Reshaping an antibody against a stress-response A/B barrel protein

The target was a bacterial stress-response A/B barrel domain-containing protein. Its site combined an exposed strand with nearby helices and loops, mixing acidic side chains with nonpolar patches. All structures and outcomes here came from computation, not experiment.

Target sequence: MLRVDLNQQGVLLMLKHLVFFKFKETTGPADIERLAEGLGKLPEKIELIREFVFGRDIIHSDRSYDFALVSMFDDLEAMRAYQVHPDHQRVVAHVKEICSSVIAVDFEC

Starting antibody Fv: VH: EVQLVESGGGLIQPGGSLRLSCSASEFTIRDTRMTWVRQAPGKGLEWVSIIRIDGSTNYADSVKGRFSISRDDSRNTLYLQMNSLRAEDTAVYYCARDALYQYRGRISFEFDIWGQGTMVTVSS VL: QSALTQPPSASGSPGQSVTISCTGTRSDIGRSSFVSWYQQHPGKAPKLIISELNKRASGVPARFSGSKSGNRASLTVSGLQTEDEADYYCSSRAAGRSFRVFGTGTKVTVL

Predicted complex (target, then binder):
């Protein structure tokens, strides 16, 4: 018994996972390069990922964070499996070392 | 040129075993997902098995417990060990590269390189 | 075993359009993905023509295009040419599965 959510165009809904990072004052360019490299390797290792785009903020306004990840998964089950994947966990460990704040928004689209 | 070449097919009796090989040229098998796909005479394509970069595997229900996919990184070669063969396993067996593609952040895996196939006939 | 359903055959005259359907369960065709399309001429290996991202593979003419609505995907071959006569297979990854399924195949005949 499967129930499927569709948008207004009749397309199956997915789960978008957005994560925003604010770096510690001690975080340097090499730390950020390591984060980008770690993230960049995940799509080939974690087949659950449907979309994966990340980059540094370029506006630097009062409300800006420093770096963002936009990702998409089939559903919450897929995203949870991604979150516990060992390669993802290694990236999380680095994030904890270099970030002062990490926030997320998850929505269907 | 990037190529895949299968070998090891032939005629075998039911209950027998056969090992197929798939040699890769100009890319490293270890760096990609690799798969076997078969096609019975006059029929469609049937996915058989995958081996991923981390070595994990999956099999079609029709072959679970009888077939085993593996690779030898030093020889850059993919294998399919087929045991307890049945008449319904008669098919051309293709190996294929299951390569990662990205476009504007979207991710897919595609069978972008195929071998020529090797014929396995299971007959009394 | 779930299979993506395709009509067994389709035909058209040179210069016309042929559309091939590919229907599965919603989990088979994916929630946001198109399907991949493969072309197979007799005696040859399959060849990727359109990816799950709805992008034509290198060297594939623009007359090949994909579309999707709900659990139904379609391949359209416009401006049909004699070399387009072949078998066509769709393929997709289903949600919660780590492997692929193929469609039942469609033989396209150019009249």
């Amino acid at each position: 018994m499967l129930r499927v959510d569709l948008n207004q165009q009749g397309v199956l809904l997915m789960l978008k996972h957005l994560v925003f990072f604010k770096f510690k004052e001690t975080t340097g360019p090499a730390d950020i390069e390591r984060l980008a490299e770690g993230l960049g390797k995940l799509p080939e290792k974690i087949e659950l990922i449907r979309e994966f785009v990340f980059g540094r903020d370029i506006i630097h306004s009062d409300r800006s964070y420093d770096f963002a990840l936009v990702s998409m998964f089939d559903d919450l089950e897929a995203m949870r499996a991604y979150q516990v994947h060992p390669d993802h966990q290694r990236v999380v460990a680095h994030v904890k070392e270099i970030c002062s704040s990490v926030i997320a928004v998850d929505f269907e689209c | 040129e990037v190529q895949l070449v299968e070998s090891g097919g032939g005629l075998i009796q039911p209950g027998g075993s056969l090992r197929l090989s798939c040699s890769a040229s100009e890319f490293t098998i270890r760096d990609t997902r690799m798969t076997w796909v078969r096609q019975a005479p006059g029929k469609g394509l049937e996915w058989v098995s995958i081996i991923r970069i981390d070595g994990s595997t999956n099999y079609a229900d029709s072959v679970k417990g009888r077939f085993s996919i593996s690779r030898d990184d030093s020889r850059n070669t993919l294998y399919l060990q087929m045991n307890s063969l049945r008449a319904e396993d008669t098919a051309v067996y293709y190996c294929a590269r299951d390569a990662l593609y990205q476009y504007r952040g979207r991710i897919s895996f595609e069978f972008d390189i195929w071998g020529q196939g090797t014929m396995v006939t299971v007959s009394s | 075993q779930s299979a993506l359903t395709q009509p067994p055959s389709a035909s058209g005259s040179p210069g016309q359009s042929v559309t091939i359907s590919c229907t599965g369960t919603r989990s088979d065709i994916g929630r946001s993905s198109f399907v991949s399309w493969y072309q197979q001429h007799p005696g040859k290996a399959p060849k990727l023509i359109i990816s799950e991202l709805n992008k034509r593979a290198s060297g594939v003419p623009a007359r090949f295009s994909g579309s999707k609505s709900g659990n139904r995907a379609s391949l359209t071959v416009s401006g049909l040419q004699t070399e387009d006569e072949a078998d066509y297979y769709c393929s997709s990854r289903a949600a919660g599965r780590s492997f692929r399924v193929f469609g039942t195949g469609t033989k396209v005949t150019v009249l």

Numbering runs sequentially along each chain. Antibody residues carry VH or VL; unprefixed residues belong to the target. Initially, VH CDR3 made backbone hydrogen bonds with R50 and F52, VH R33 and VH R52 formed salt bridges with E47, and VL CDR1 lay against L12, M14 and D74. Each variant was built on the best design so far, the incumbent.

1. VH L100I/R106F with VL S32D was predicted to bind more strongly than the starting antibody. In CDR3, VH I100 added P43 to the existing E44 contact, while VH F106 traded a salt bridge with E51 for packing against E51 and M72. VL D32, like the serine, only grazed the target. Better nonpolar coverage may have helped, though the pose moved and no substitution was isolated. All three were carried forward.

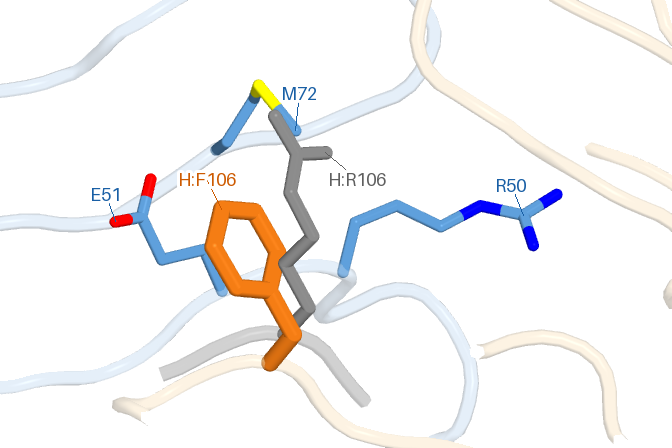
VH R106F near R50, E51 and M72, with the old side chain gray, the new one orange and target residues blue. These views use one predicted model apiece and draw its polar contacts as dashes; the text follows the consensus of the predictions, so the two can differ.

2. For predicted binding, VH G105I with VL R26L was strongly detrimental. VH I105 kept the backbone bond to F52 and added contact with E51 and V53, but the antibody shifted and VH F106 left M72. In CDR1, VL L26 lost the arginine's salt bridge with D75. Bulk in place of glycine may have disturbed how CDR3 sat.

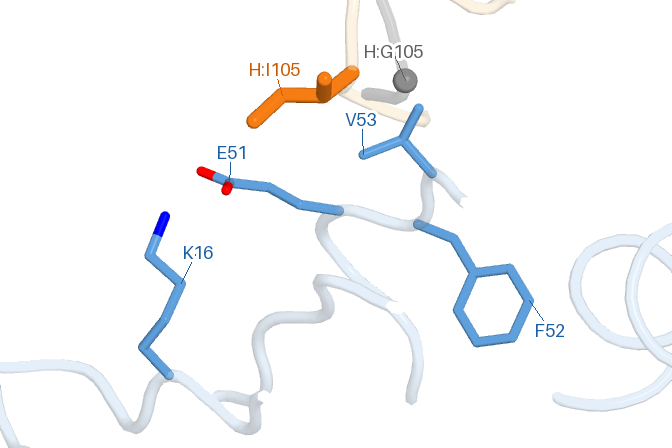
VH G105I with K16, E51, F52 and V53.

3. The call for VL S27V/G30K/S33G was that predicted binding stayed about flat. The original CDR1 residues only brushed the target. VL K30 now rested against L12, while the other two made no lasting contact, suggesting that these positions were peripheral. The incumbent stayed.

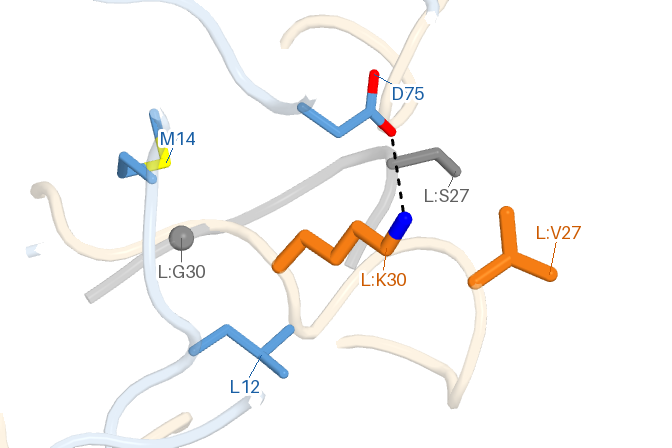
VL G30K and VL S27V with L12, M14 and D75.

4. VH R52S with VL R26Y/D32T against the incumbent: the predicted advantage went to the incumbent. VL Y26 exchanged the D75 salt bridge for contacts with L6, G10 and L12, and VL T32 reached M14 and M72. In CDR2, however, VH S52 gave up the salt bridge to E47. The new packing apparently could not offset the lost charge pairs.

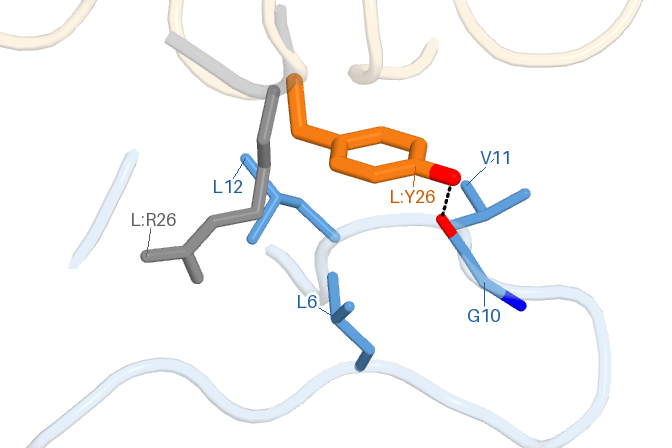
VL R26Y with L6, G10, V11 and L12, the old binder overlaid on the new pose.

5. VH G105L/I107L with VL E52W was predicted to bind far more weakly than the incumbent. The original residues had supplied backbone bonds to F52 and R50 and, from VL CDR2, a salt bridge to R50. The variant could not be placed reliably, so its contacts offered no explanation.

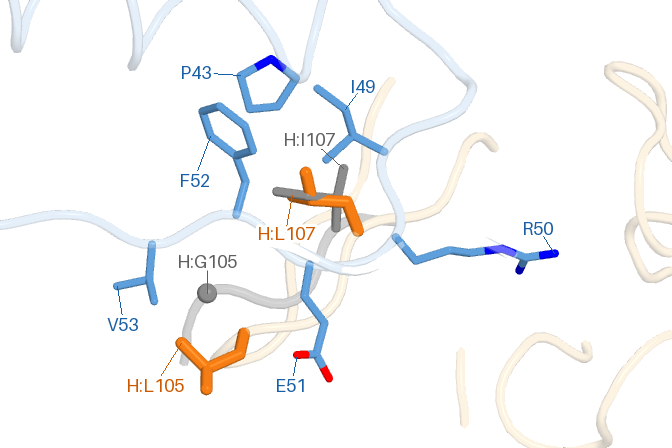
VH I107L and VH G105L with P43, I49, R50, E51, F52 and V53.

6. VH I100P with VL R31K was detrimental to modelled binding. VH P100 kept E44 but lost P43, and VL K31 only skimmed L12, whereas arginine had lain against V11. The pose changed, and VH I107 lost its packing against R50. Proline may have covered the helix less well than isoleucine.

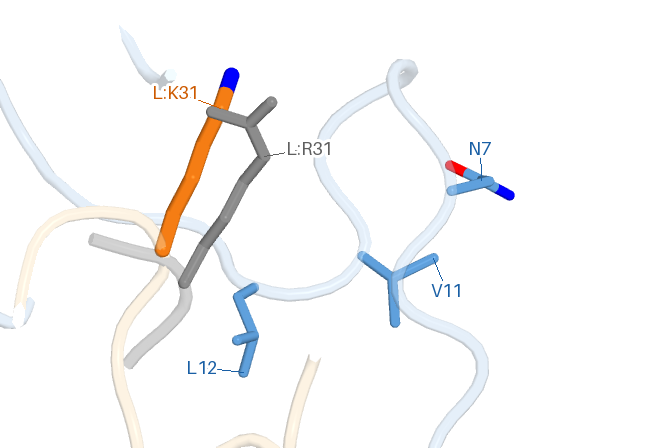
VL R31K with N7, V11 and L12.

7. For VH R33G/D54G/I107T, predicted binding was down. VH G33, in CDR1, lost the E47 salt bridge and the contact with E44. VH T107 kept the backbone bond to R50 and added a hydrogen bond to I49, but no longer packed against P43 or R50. VH G54 removed a negative charge near D87, yet any relief was apparently outweighed.

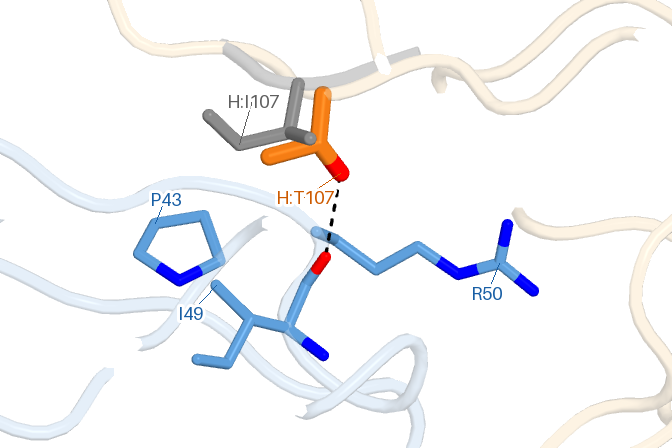
VH I107T with P43, I49 and R50.

8. VH R33N with VL R26G left the incumbent far ahead in predicted binding. Neither replacement held on to the target, so the salt bridges these arginines had made with E47 and D75 disappeared, and the antibody repositioned. Neutral asparagine, like glycine before it, seemed a poor stand-in for a long cation reaching E47.

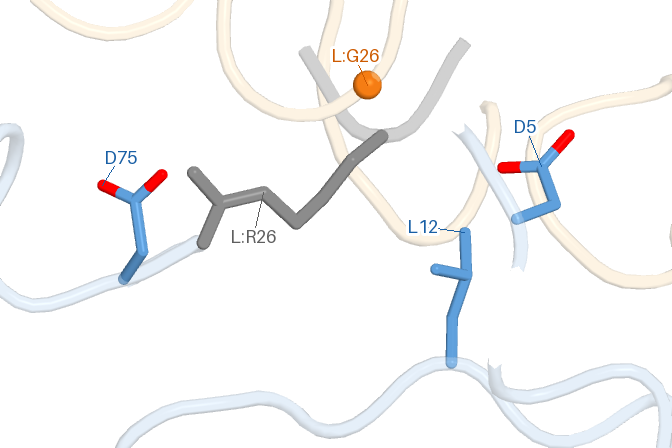
VL R26G with D5, L12 and D75.

9. VH D54N/I107V with VL D32Y was computed to bind more weakly than the incumbent. VH V107 preserved the isoleucine's contacts, VH N54 removed the charge near D87, and VL Y32 lost only glancing contacts. Elsewhere, VL R26 lost its D75 salt bridge. These small differences did not clearly explain the decline.

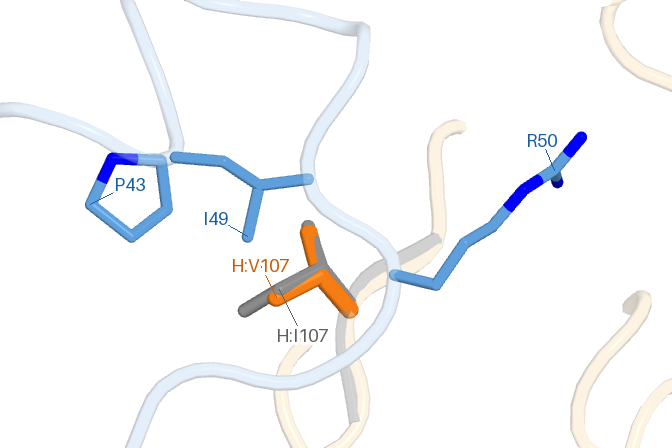
VH I107V with P43, I49 and R50.

10. For predicted binding, VH I53K with VL G96E was beneficial. In CDR2, VH K53 kept the E44 contact while bringing a positive charge to an acidic helix. In CDR3, VL E96 lay against E77 despite their matching charges, where glycine had only grazed L48. VH R33 gained a hydrogen bond to the E44 backbone and VL R31 a salt bridge to D74, while VL R26 and VL E52 lost their salt bridges. The gain may therefore have been partly indirect. Both substitutions entered the incumbent.

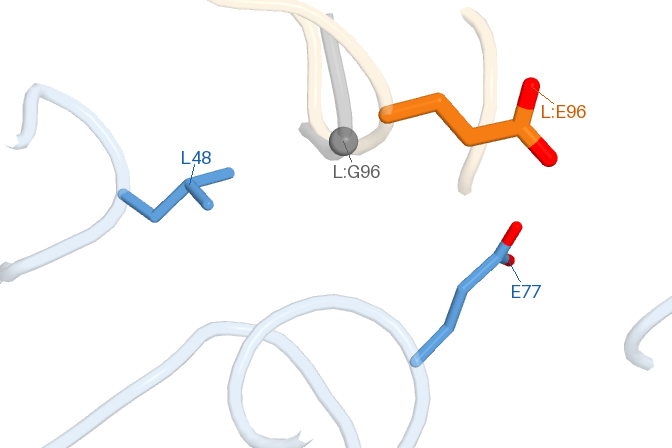
VL G96E with L48 and E77.

11. With VH I107P/F109W and VL R31P, predicted binding fell sharply. VH P107 still met P43, but proline has no amide hydrogen to donate, and the backbone bond to R50 vanished. VH W109 contacted E44 instead of E47. VL P31 lay along V11 to M14, surrendering the salt bridges to D74 and D75. The pose moved, plausibly because two anchors went at once.

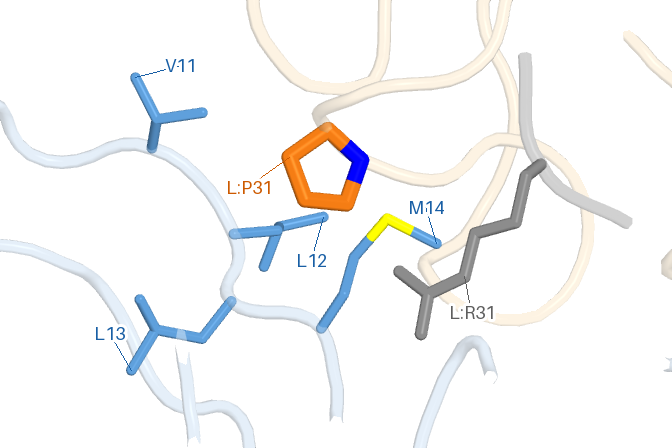
VL R31P with V11, L12, L13 and M14, the old binder overlaid on the new pose.

12. Between VL R31Y/R93L and the incumbent, the prediction favored the incumbent. VL Y31 still touched D74 but lost the hydrogen bond and both salt bridges. In CDR3, VL L93 rested against E47 and L48 without the arginine's hydrogen bonds to the backbone of E47 and I49. Those polar links seemed to matter more than removing a positive charge beside R50.

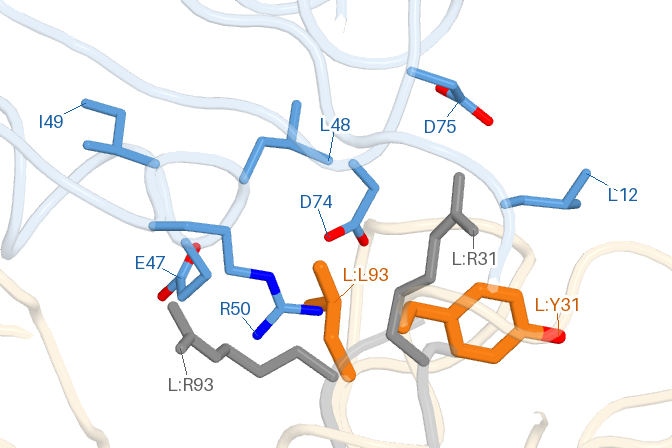
VL R31Y and VL R93L with L12, E47, L48, I49, R50, D74 and D75.

13. VH R52H with VL E96S was expected to bind more weakly than the incumbent. Histidine, shorter and mostly uncharged, scarcely reached E47, and VL S96 lost contact with E77. As with serine at VH 52, the missing salt bridge was a likely cost.

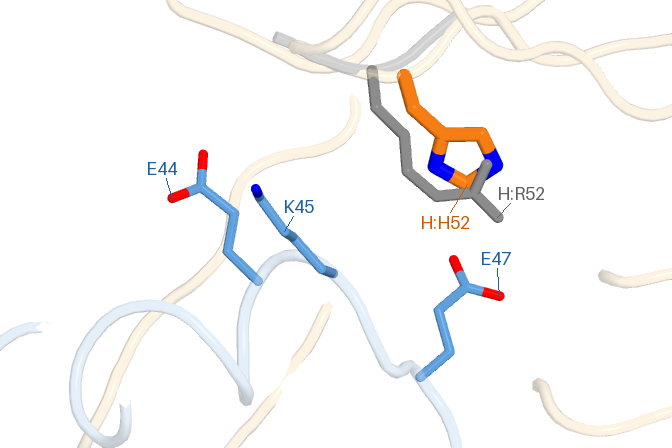
VH R52H with E44, K45 and E47.

14. VH I100V/I107P with VL R31Q was highly detrimental to predicted binding. The smaller VH V100 lost P43, and VH P107 again lacked the backbone bond to R50. VL Q31 lay against V11 and L12 rather than pairing with D74 and D75. VH F106 also left M72, suggesting wider disruption of CDR3.

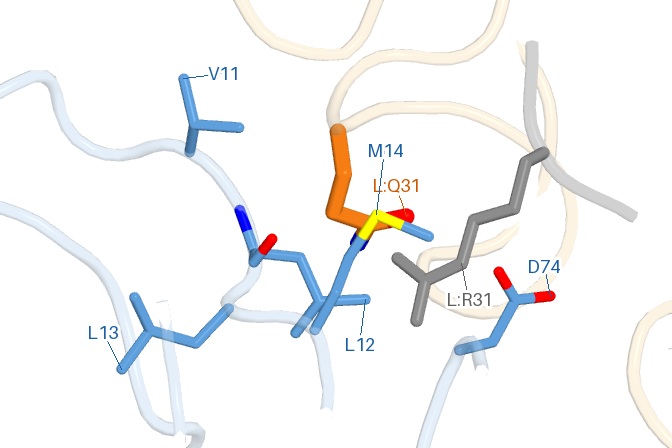
VL R31Q with V11, L12, L13, M14 and D74, the old binder overlaid on the new pose.

15. The call for VH F106Y/F109R with VL R26K was that predicted binding went down. VH Y106 kept E51 and M72, and VL 26 remained disengaged. VH R109 added a salt bridge to the phenylalanine's E47 contact, but VH R33 lost its packing there and its bond to E44. Another arginine may have crowded E47.

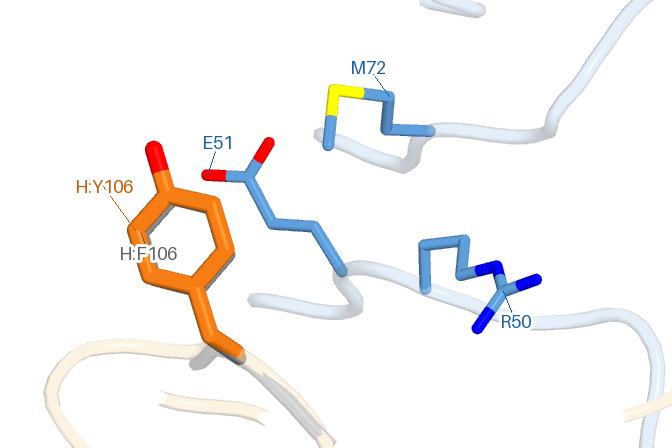
VH F106Y with R50, E51 and M72.

The best design was variant 10, carrying VH I53K/L100I/R106F and VL S32D/G96E. It was predicted to bind far better than the starting antibody, with a confidently modelled interface.

Final Fv: VH: EVQLVESGGGLIQPGGSLRLSCSASEFTIRDTRMTWVRQAPGKGLEWVSIIRKDGSTNYADSVKGRFSISRDDSRNTLYLQMNSLRAEDTAVYYCARDAIYQYRGFISFEFDIWGQGTMVTVSS VL: QSALTQPPSASGSPGQSVTISCTGTRSDIGRDSFVSWYQQHPGKAPKLIISELNKRASGVPARFSGSKSGNRASLTVSGLQTEDEADYYCSSRAAERSFRVFGTGTKVTVL

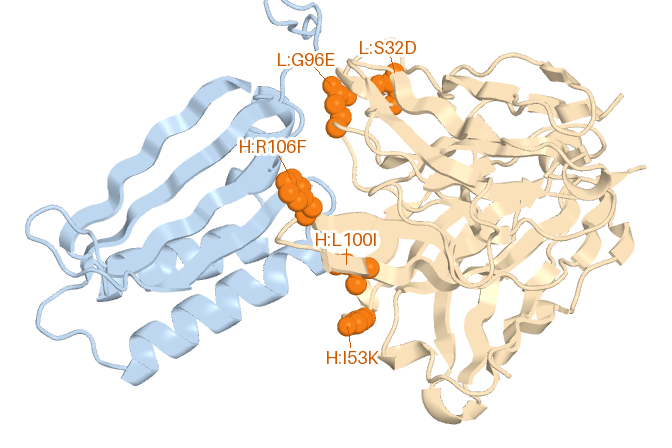
The final complex, with the target pale blue, the binder pale orange and side chains that differ from the start as orange spheres.

Because substitutions always came in groups, the lessons for single positions remain inferences. The predictions favored long cations at acidic sites: arginines at VH 33 and VH 52 for E47, and at VL 31 for D74 and D75, with VL R93 bonding to the backbone of E47 and I49. They also favored a CDR3 paired with the R50 to F52 strand through VH G105 and VH I107, with isoleucines at VH 100 and VH 107 covering P43, and phenylalanines at VH 106 and VH 109 against M72 and E47. VH K53 and VL E96 were favored as a pair, whereas VL 27, 30 and 33 tolerated change. The predictions argued against bulk at VH 105, proline at VH 107, and trading the anchoring arginines for extra packing or even, at VL 31, for lysine.